# Fitting a minibinder to a bacterial PTS EIIB domain

A protein surface that mixes exposed hydrocarbon with polar groups poses a chemical problem: a binder has to cover the greasy parts without stranding charges or hydrogen-bonding groups away from water. The target here, a bacterial PTS EIIB type-2 domain-containing protein, presented such a site, with two loop isoleucines beside a helix bearing histidine, phenylalanine, methionine and glutamate. All structures and outcomes below were computed, and none was measured.

Target sequence: MAKKFIVGVTACQIGIAHTFMAAESLAQALEELGCEAKIETQGATGAENVVTEEDIAHADGAIIAADVKIKGKERFDPVPTLVCKTKEVMTVAAAKSVVEELLEAIN

Starting binder, 76 residues: SHRYFRRILEDFREPLREYLRSPDPERAREAAREHYDFLRILLGDEEAAERFLAAAEAGDPERALEIFERRFEAAQ

The predicted pose of the binder on its target:
């Protein structure tokens, strides 16, 4: 079975702790479930690890974990995308549940 | 591996300081609550989290910052 490539974006109100806790938990959950992951963070000082058009072209799915409107949400229109709040992915265990839901929808 | 929050939190240390010292008390409380969650949930250190929150709620942002920074550095 080909390894899935999952992209994502995290963003919270303050743009510090919850943004990066969600990114870490999602990335670790994806890796533990055998996926490649690229998680963009839209934090207080700007976006990092930005999901590009090339990334989208190769992505099998996406996860947006955000408490605020993210920049460039339309980038994900061509890809199966799960949307949730950062509090739903604050731990690796919680993030795995979200990732599994996405993977079931893709398969 | 904690690459996302370890690298980025080092870059966001000054923004955290600014939020905890904000003259807007609602913004200061939101930042305190988020970093309480970081200490308690991600680092698993309930004692540090409670001490951090108590200092922030007592209007002592310098003490709260000291608690957070020392625990964050210990997690490096």
């Amino acid at each position: 079975m080909a390894k899935k490539f999952i992209v994502g974006v995290t963003a919270c109100q303050i743009g510090i702790a919850h943004t990066f806790m969600a990114a870490e938990s999602l990335a670790q959950a994806l890796e533990e479930l055998g996926c490649e992951a690229k998680i963009e963070t839209q934090g207080a000082t700007g976006a990092e690890n930005v999901v590009t058009e090339e990334d989208i072209a190769h992505a099998d799915g996406a996860i947006i974990a955000a408490d605020v409107k993210i920049k460039g949400k339309e980038r994900f229109d061509p890809v199966p995308t799960l949307v949730c709040k950062t509090k739903e992915v604050m731990t690796v265990a919680a993030a795995k549940s979200v990732v599994e839901e996405l993977l079931e929808a893709i398969n | 591996s904690h690459r996302y929050f370890r690298r980025i939190l080092e870059d966001f240390r000054e923004p955290l300081r600014e939020y905890l010292r904000s003259p807007d008390p609602e913004r200061a409380r939101e930042a305190a609550r988020e970093h309480y969650d970081f200490l308690r949930i991600l680092l698993g250190d309930e004692e540090a989290a409670e001490r951090f929150l108590a200092a922030a709620e007592a209007g002592d942002p310098e003490r709260a910052l000291e608690i957070f920074e020392r625990r964050f550095e210990a997690a490096q």

The binder met this site with its N-terminal loop and first two helices. Each mutant was made from, and compared with, the best design so far, called the incumbent. All mutations were in the binder.

## Phe12→Leu + Pro15→Tyr

The Phe12→Leu + Pro15→Tyr mutant was predicted to bind about as tightly as the incumbent, which stayed. In helix 1, Phe12 had covered target Ile16, Phe20, Ala44 and Thr45, whereas leucine reached Ile16 and Ala17. Tyrosine, replacing a proline that grazed target Ile16, lay against Ile16, Ala44 and Thr45, perhaps compensating.

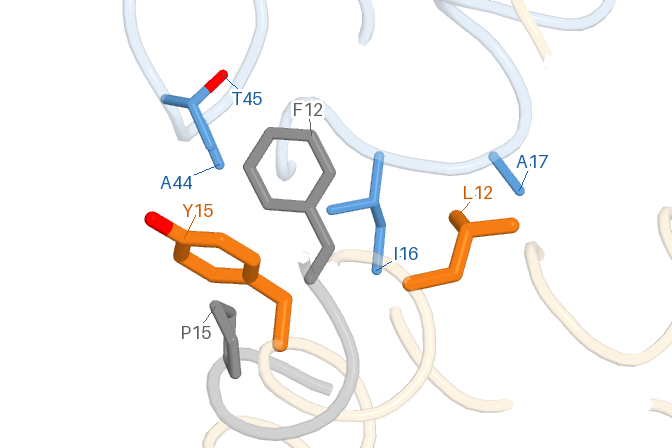
Phe12→Leu + Pro15→Tyr, with the old binder laid onto the new pose, old side chains gray, new ones orange, and target Ile16, Ala17, Ala44 and Thr45 blue. The close-ups each come from a single predicted structure, whose polar contacts are dashed; the discussion ignores those that don't recur across predictions.

## Phe12→Met

The Phe12→Met mutant looked neither better nor worse in the model and was not kept. Methionine lost target Ala44 but retained Ile16, Phe20 and Thr45, suggesting that a flexible hydrophobic chain could stand in for the ring.

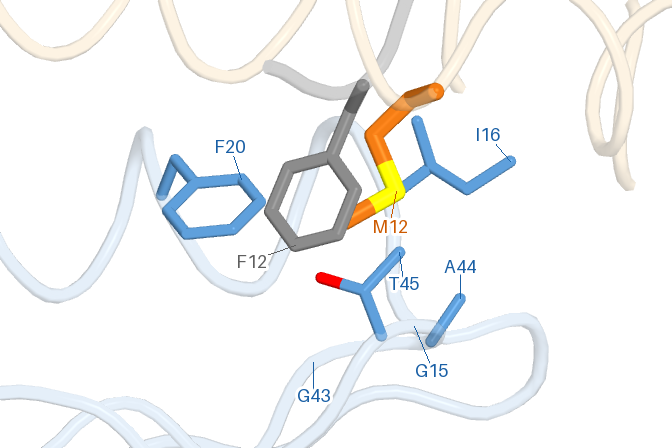
Phe12→Met beside target Ile16, Phe20, Ala44 and Thr45.

## Arg27→Ile

Once Arg27→Ile was in the sequence, predicted affinity rose, and this mutant became the incumbent. Both side chains, on helix 2, merely brushed target Ile14, so the contacts did not explain the gain.

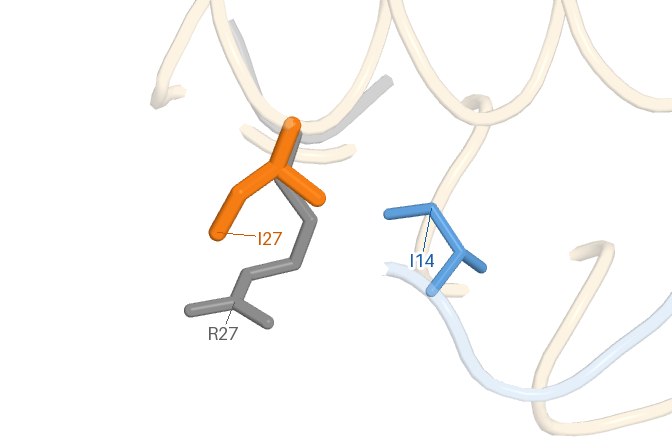
Arg27→Ile near target Ile14.

## Tyr4→Gln

The Tyr4→Gln mutant's computed affinity appeared lower than the incumbent's. The loop tyrosine had rested against target Ala23, Glu24, Ala27, Ile39 and Thr41, with a backbone hydrogen bond to Glu24. Glutamine met only target Phe20, and probably lacked the broad, flat surface needed to span helix and strand.

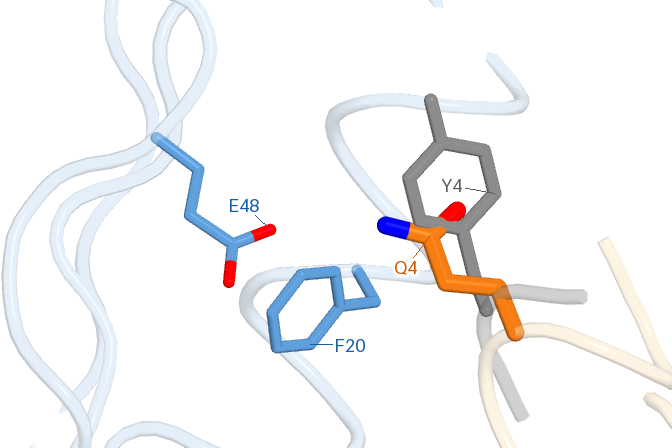
Tyr4→Gln, with the old binder laid onto the new pose, near target Phe20 and Glu48.

## His35→Ala + Ile41→Val

For His35→Ala + Ile41→Val, the predicted change in binding was a decrease. Both mutations shortened helix 2 side chains: alanine gave up histidine's contacts with target Ile16 and Ala17, while valine kept target Met21 but lost Met90. Binder Phe38 also left Met21. Either mutation could have been responsible.

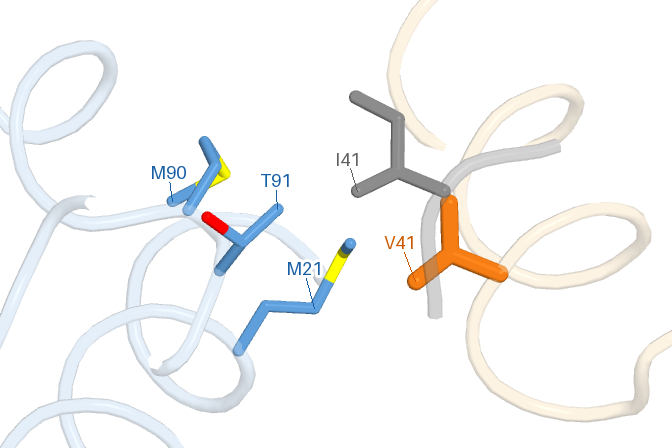
Ile41→Val beside target Met21, Met90 and Thr91.

## Phe12→Arg

The Phe12→Arg mutant was predicted to bind less tightly than the incumbent. Arginine made no lasting contact with the target patch around Ile16 and Phe20. Since methionine had been tolerated, the likely difficulty was putting a charge against a largely nonpolar surface.

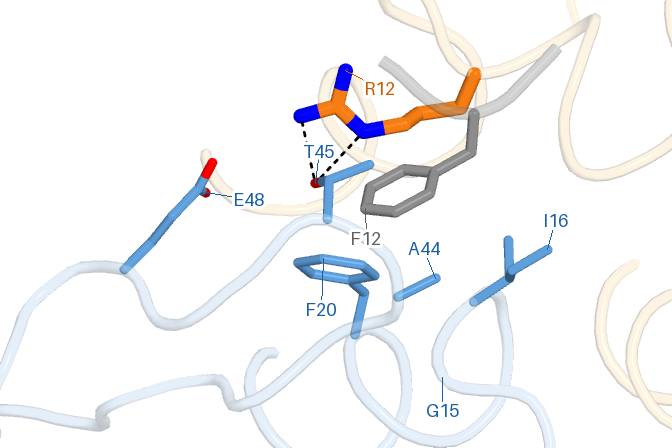
Phe12→Arg with target Ile16, Phe20, Ala44, Thr45 and Glu48.

## Leu16→Ser

The Leu16→Ser mutant looked like a worse binder in the model. Both residues, on helix 1, only skimmed target Ile16, but binder His35 lost its contact there and Glu34 lost a hydrogen bond to the target Ile14 backbone. Leucine may have braced the helices that presented those side chains.

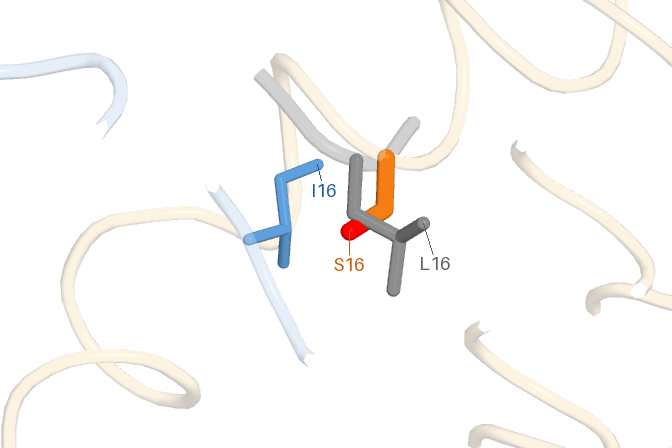
Leu16→Ser near target Ile16.

## Leu16→His + Asp37→Tyr

With Leu16→His + Asp37→Tyr in place, predicted affinity fell sharply. Asp37, on helix 2, had hydrogen-bonded to target His18, a pairing that bulky tyrosine might not reproduce. However, the mutant could not be placed reliably on the target, and losing Leu16 may also have contributed.

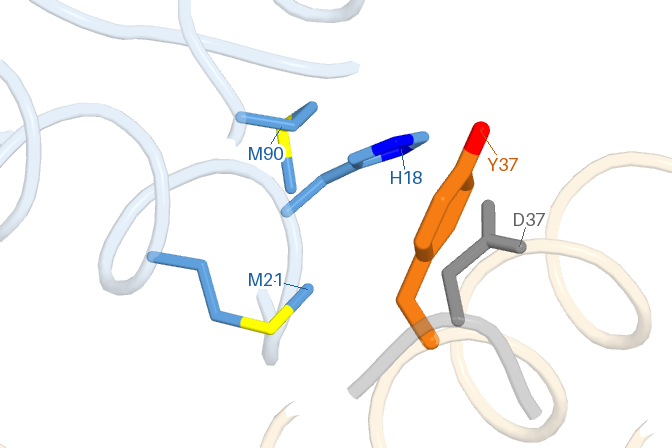
Asp37→Tyr with target His18, Met21 and Met90.

## Glu34→Ile

The Glu34→Ile mutant's modelled affinity seemed far lower than the incumbent's. From helix 2, glutamate had lain against target Cys12, Ile14 and His18 and hydrogen-bonded to the backbone of Ile14, Ala17 and His18. A carboxylate suits the free amide groups at the start of a helix, which isoleucine's side chain cannot satisfy. That plausibly explained why no dependable complex emerged.

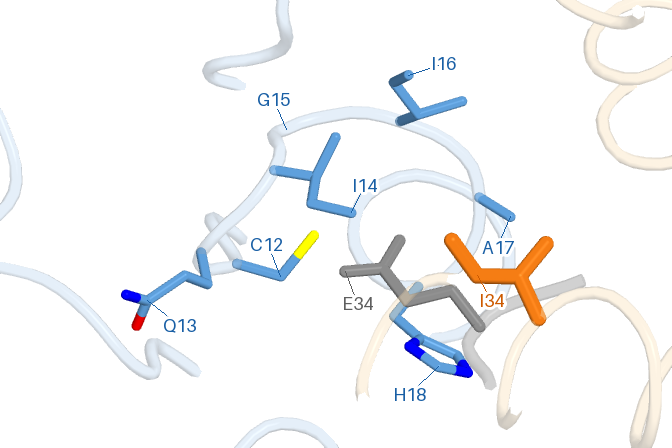
Glu34→Ile beside the target stretch from Cys12 to His18.

## His35→Leu + Phe38→Ile

For His35→Leu + Phe38→Ile, essentially no change in binding was predicted, and the incumbent stayed. Leucine lost histidine's hold on target Ile16 and Ala17, while position 38, also on helix 2, switched from target Met21 to Ala17. New contacts from binder Leu16 to target Ile16 and binder Glu34 to target Ala17 may have offset the losses.

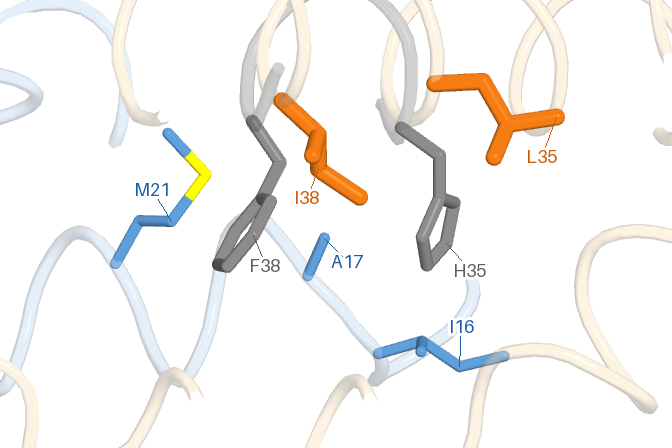
His35→Leu + Phe38→Ile with target Ile16, Ala17 and Met21.

## Leu42→Gln

The Leu42→Gln mutant was predicted to bind more tightly and became the incumbent, carrying Ile27 with it. Glutamine, on helix 2, made less contact with target Met21 than leucine had, while binder Phe5 gained target Phe20. The local contacts offered no clear reason for the improvement.

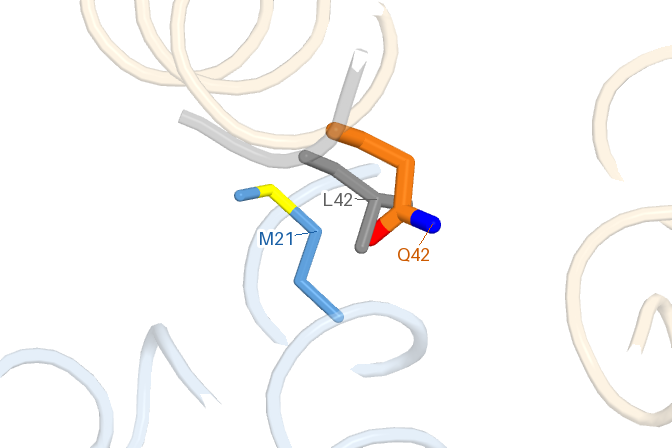
Leu42→Gln beside target Met21.

## Glu30→Leu

The Glu30→Leu mutant looked like a weaker binder in the prediction. Either side chain lay against target Gln13 and Ile14 from helix 2, but binder Ala31 lost target Ile14, and binder Phe5 lost target Phe20. Adding hydrocarbon here may have shifted how the binder sat.

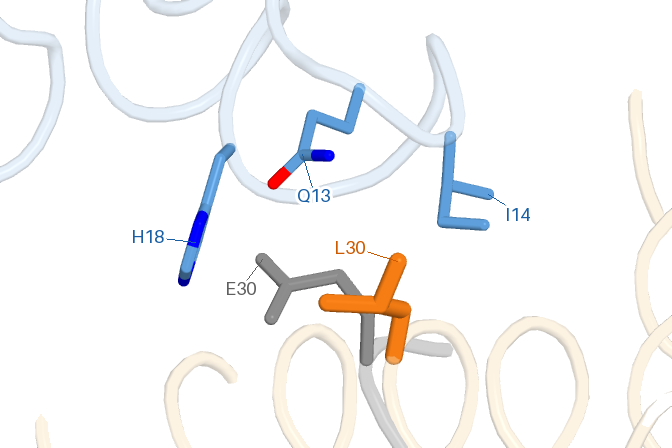
Glu30→Leu with target Gln13, Ile14 and His18.

## Ile27→Arg

Once Ile27→Arg restored the starting residue, expected affinity was much lower. The faint contact with target Ile14 disappeared, and binder Phe5 left target Phe20, although binder Ile8 gained target Ala17 and Phe20. These modest shifts did not account for so large a drop.

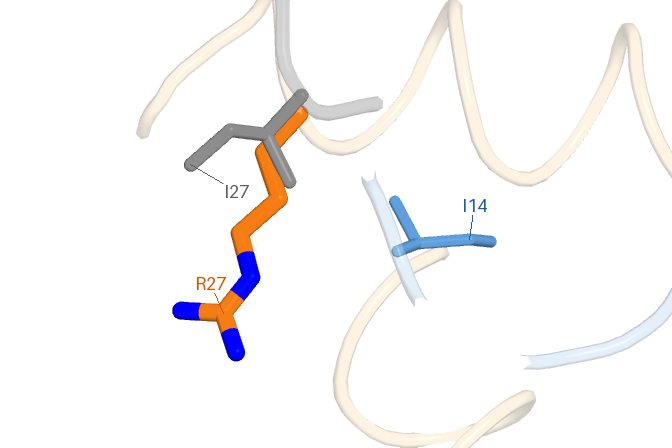
Ile27→Arg near target Ile14.

## Ile27→Arg + Glu30→Leu

The Ile27→Arg + Glu30→Leu mutant's predicted affinity appeared lower than the incumbent's. Arg27 found no stable partner, Leu30 stayed against target Gln13 and Ile14, and binder Ala31 again lost Ile14. The drop was milder than with Ile27→Arg alone, so the two penalties did not simply add.

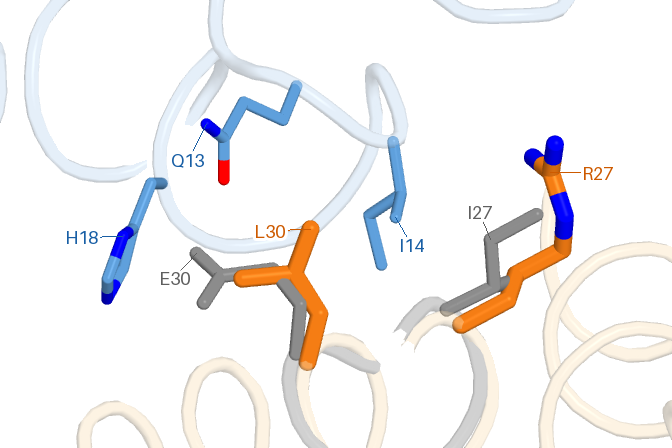
Ile27→Arg + Glu30→Leu with target Gln13, Ile14 and His18.

## Leu16→Arg

For Leu16→Arg, the computed effect was a decrease in binding. Contact with target Ile16 remained marginal, but binder Tyr4 lost target Thr41, and binder Phe5 lost target Phe20 and Met21. As with serine, the damage appeared elsewhere, consistent with a structural role for leucine.

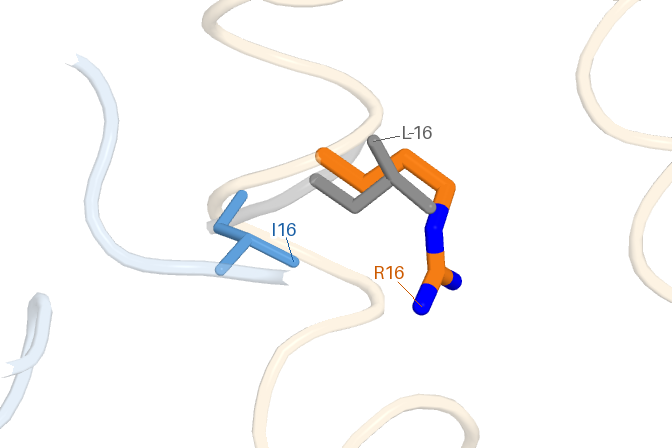
Leu16→Arg near target Ile16.

## His35→Gln

The His35→Gln mutant was predicted to bind less tightly than the incumbent. Glutamine only grazed target Ile16 and Ala17, where the ring had nestled, and binder Tyr4 lost target Ala23 and Thr41. A flexible polar amide may have suited this nonpolar spot poorly.

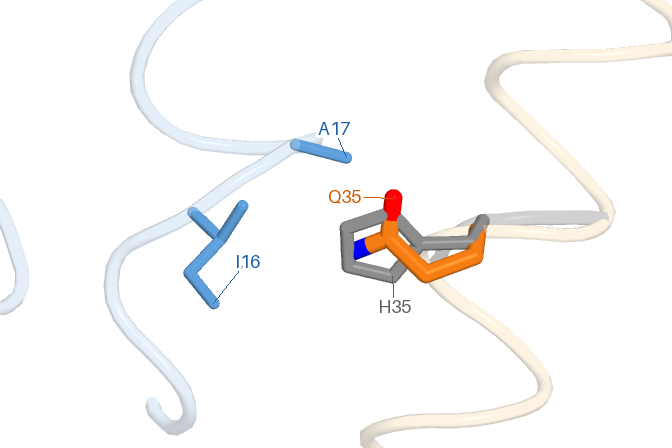
His35→Gln beside target Ile16 and Ala17.

## Pro15→Phe + Ile27→Arg

The Pro15→Phe + Ile27→Arg mutant looked like a far better binder in the model and became the incumbent. Where proline had scarcely reached target Ile16, phenylalanine covered both Ile14 and Ile16, while Arg27 only brushed Ile14. Binder His2 and Arg3 gained contacts with target Glu24, although Tyr4 and Phe5 lost some of theirs.

Ile27→Arg alone had been strongly unfavorable in the same background, so the credit pointed to Phe15, probably because its ring buried the two isoleucines. The earlier tyrosine here had not covered target Ile14 and had come with Phe12→Leu, which might explain its neutral result.

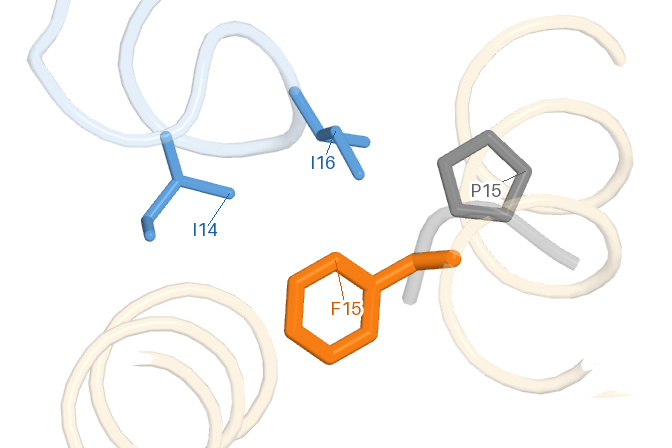
Pro15→Phe beside target Ile14 and Ile16.

## His2→Tyr + Asp37→Ile

With His2→Tyr + Asp37→Ile in the sequence, predicted affinity dropped steeply. His2, in the binder's loop, had leaned on target Glu24, and Asp37 had hydrogen-bonded to target His18 and touched Met21. No trustworthy bound arrangement emerged. Both mutants lacking Asp37 had now fared badly, but neither isolated its role.

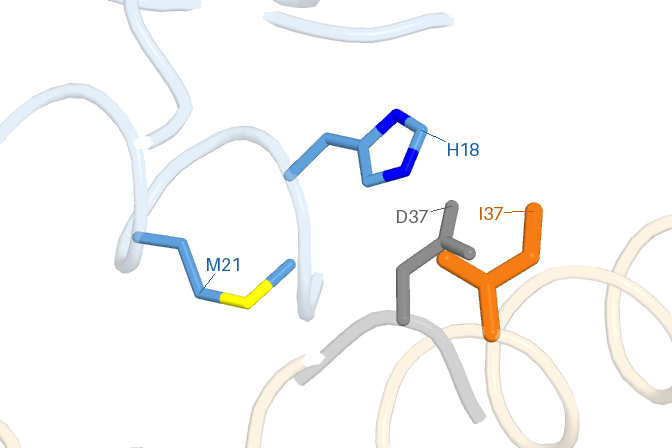
Asp37→Ile with target His18 and Met21.

## Ala31→Val

The Ala31→Val mutant's computed affinity seemed far below the incumbent's. Alanine, on helix 2, had sat against target Ile14, whereas valine met Ile16 instead. Binder Arg3 lost its salt bridge and other contacts with target Glu24, even as Tyr4 regained the target strand. The branched side chain may have been too bulky, displacing the binder.

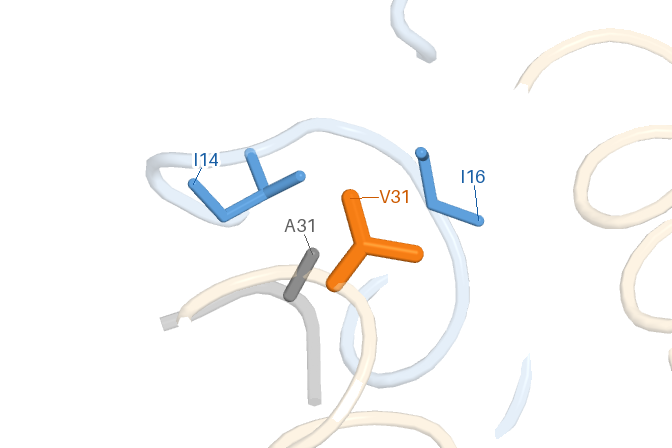
Ala31→Val beside target Ile14 and Ile16.

## The resulting design

The best design carried Pro15→Phe + Leu42→Gln, with position 27 back at arginine. It was predicted to bind far better than the start, with a confidently modelled interface.

Final sequence: SHRYFRRILEDFREFLREYLRSPDPERAREAAREHYDFLRIQLGDEEAAERFLAAAEAGDPERALEIFERRFEAAQ

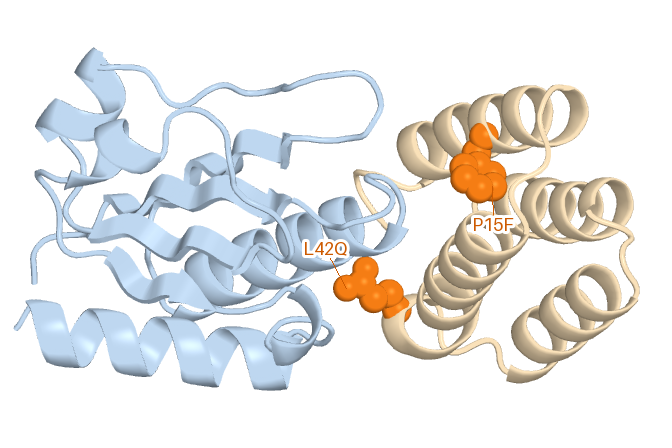
The whole final complex, with the target pale blue, the binder pale orange, and the changed side chains Phe15 and Gln42 as orange spheres.

## What this target wanted from a binder

The predictions favored hydrophobic cover for target Ile14 and Ile16, supplied by phenylalanine at binder position 15, a small alanine at 31 and histidine at 35. Beside that cover they favored carboxylates: Glu34 for the backbone of target Ala17 and His18 and, less certainly, Asp37 for the His18 side chain.

Farther along, binder Phe38 and Ile41 met target Met21 and Met90, respectively. Glutamine was preferred to leucine at 42, and in the final model it hydrogen-bonded to target Ser25 and the backbones of both methionines. In the binder's loop, aromatic Tyr4 lay against target Phe20, Ala23 and Glu24, while Arg3 formed salt bridges with target Glu24 and Glu31.

The predictions disfavored arginine at binder position 12, polar or charged replacements for Leu16, glutamine at 4 or 35, valine at 31, and hydrocarbon in place of Glu30 or Glu34. Overall, they favored burying the target's isoleucines while keeping polar partners for the groups beside them.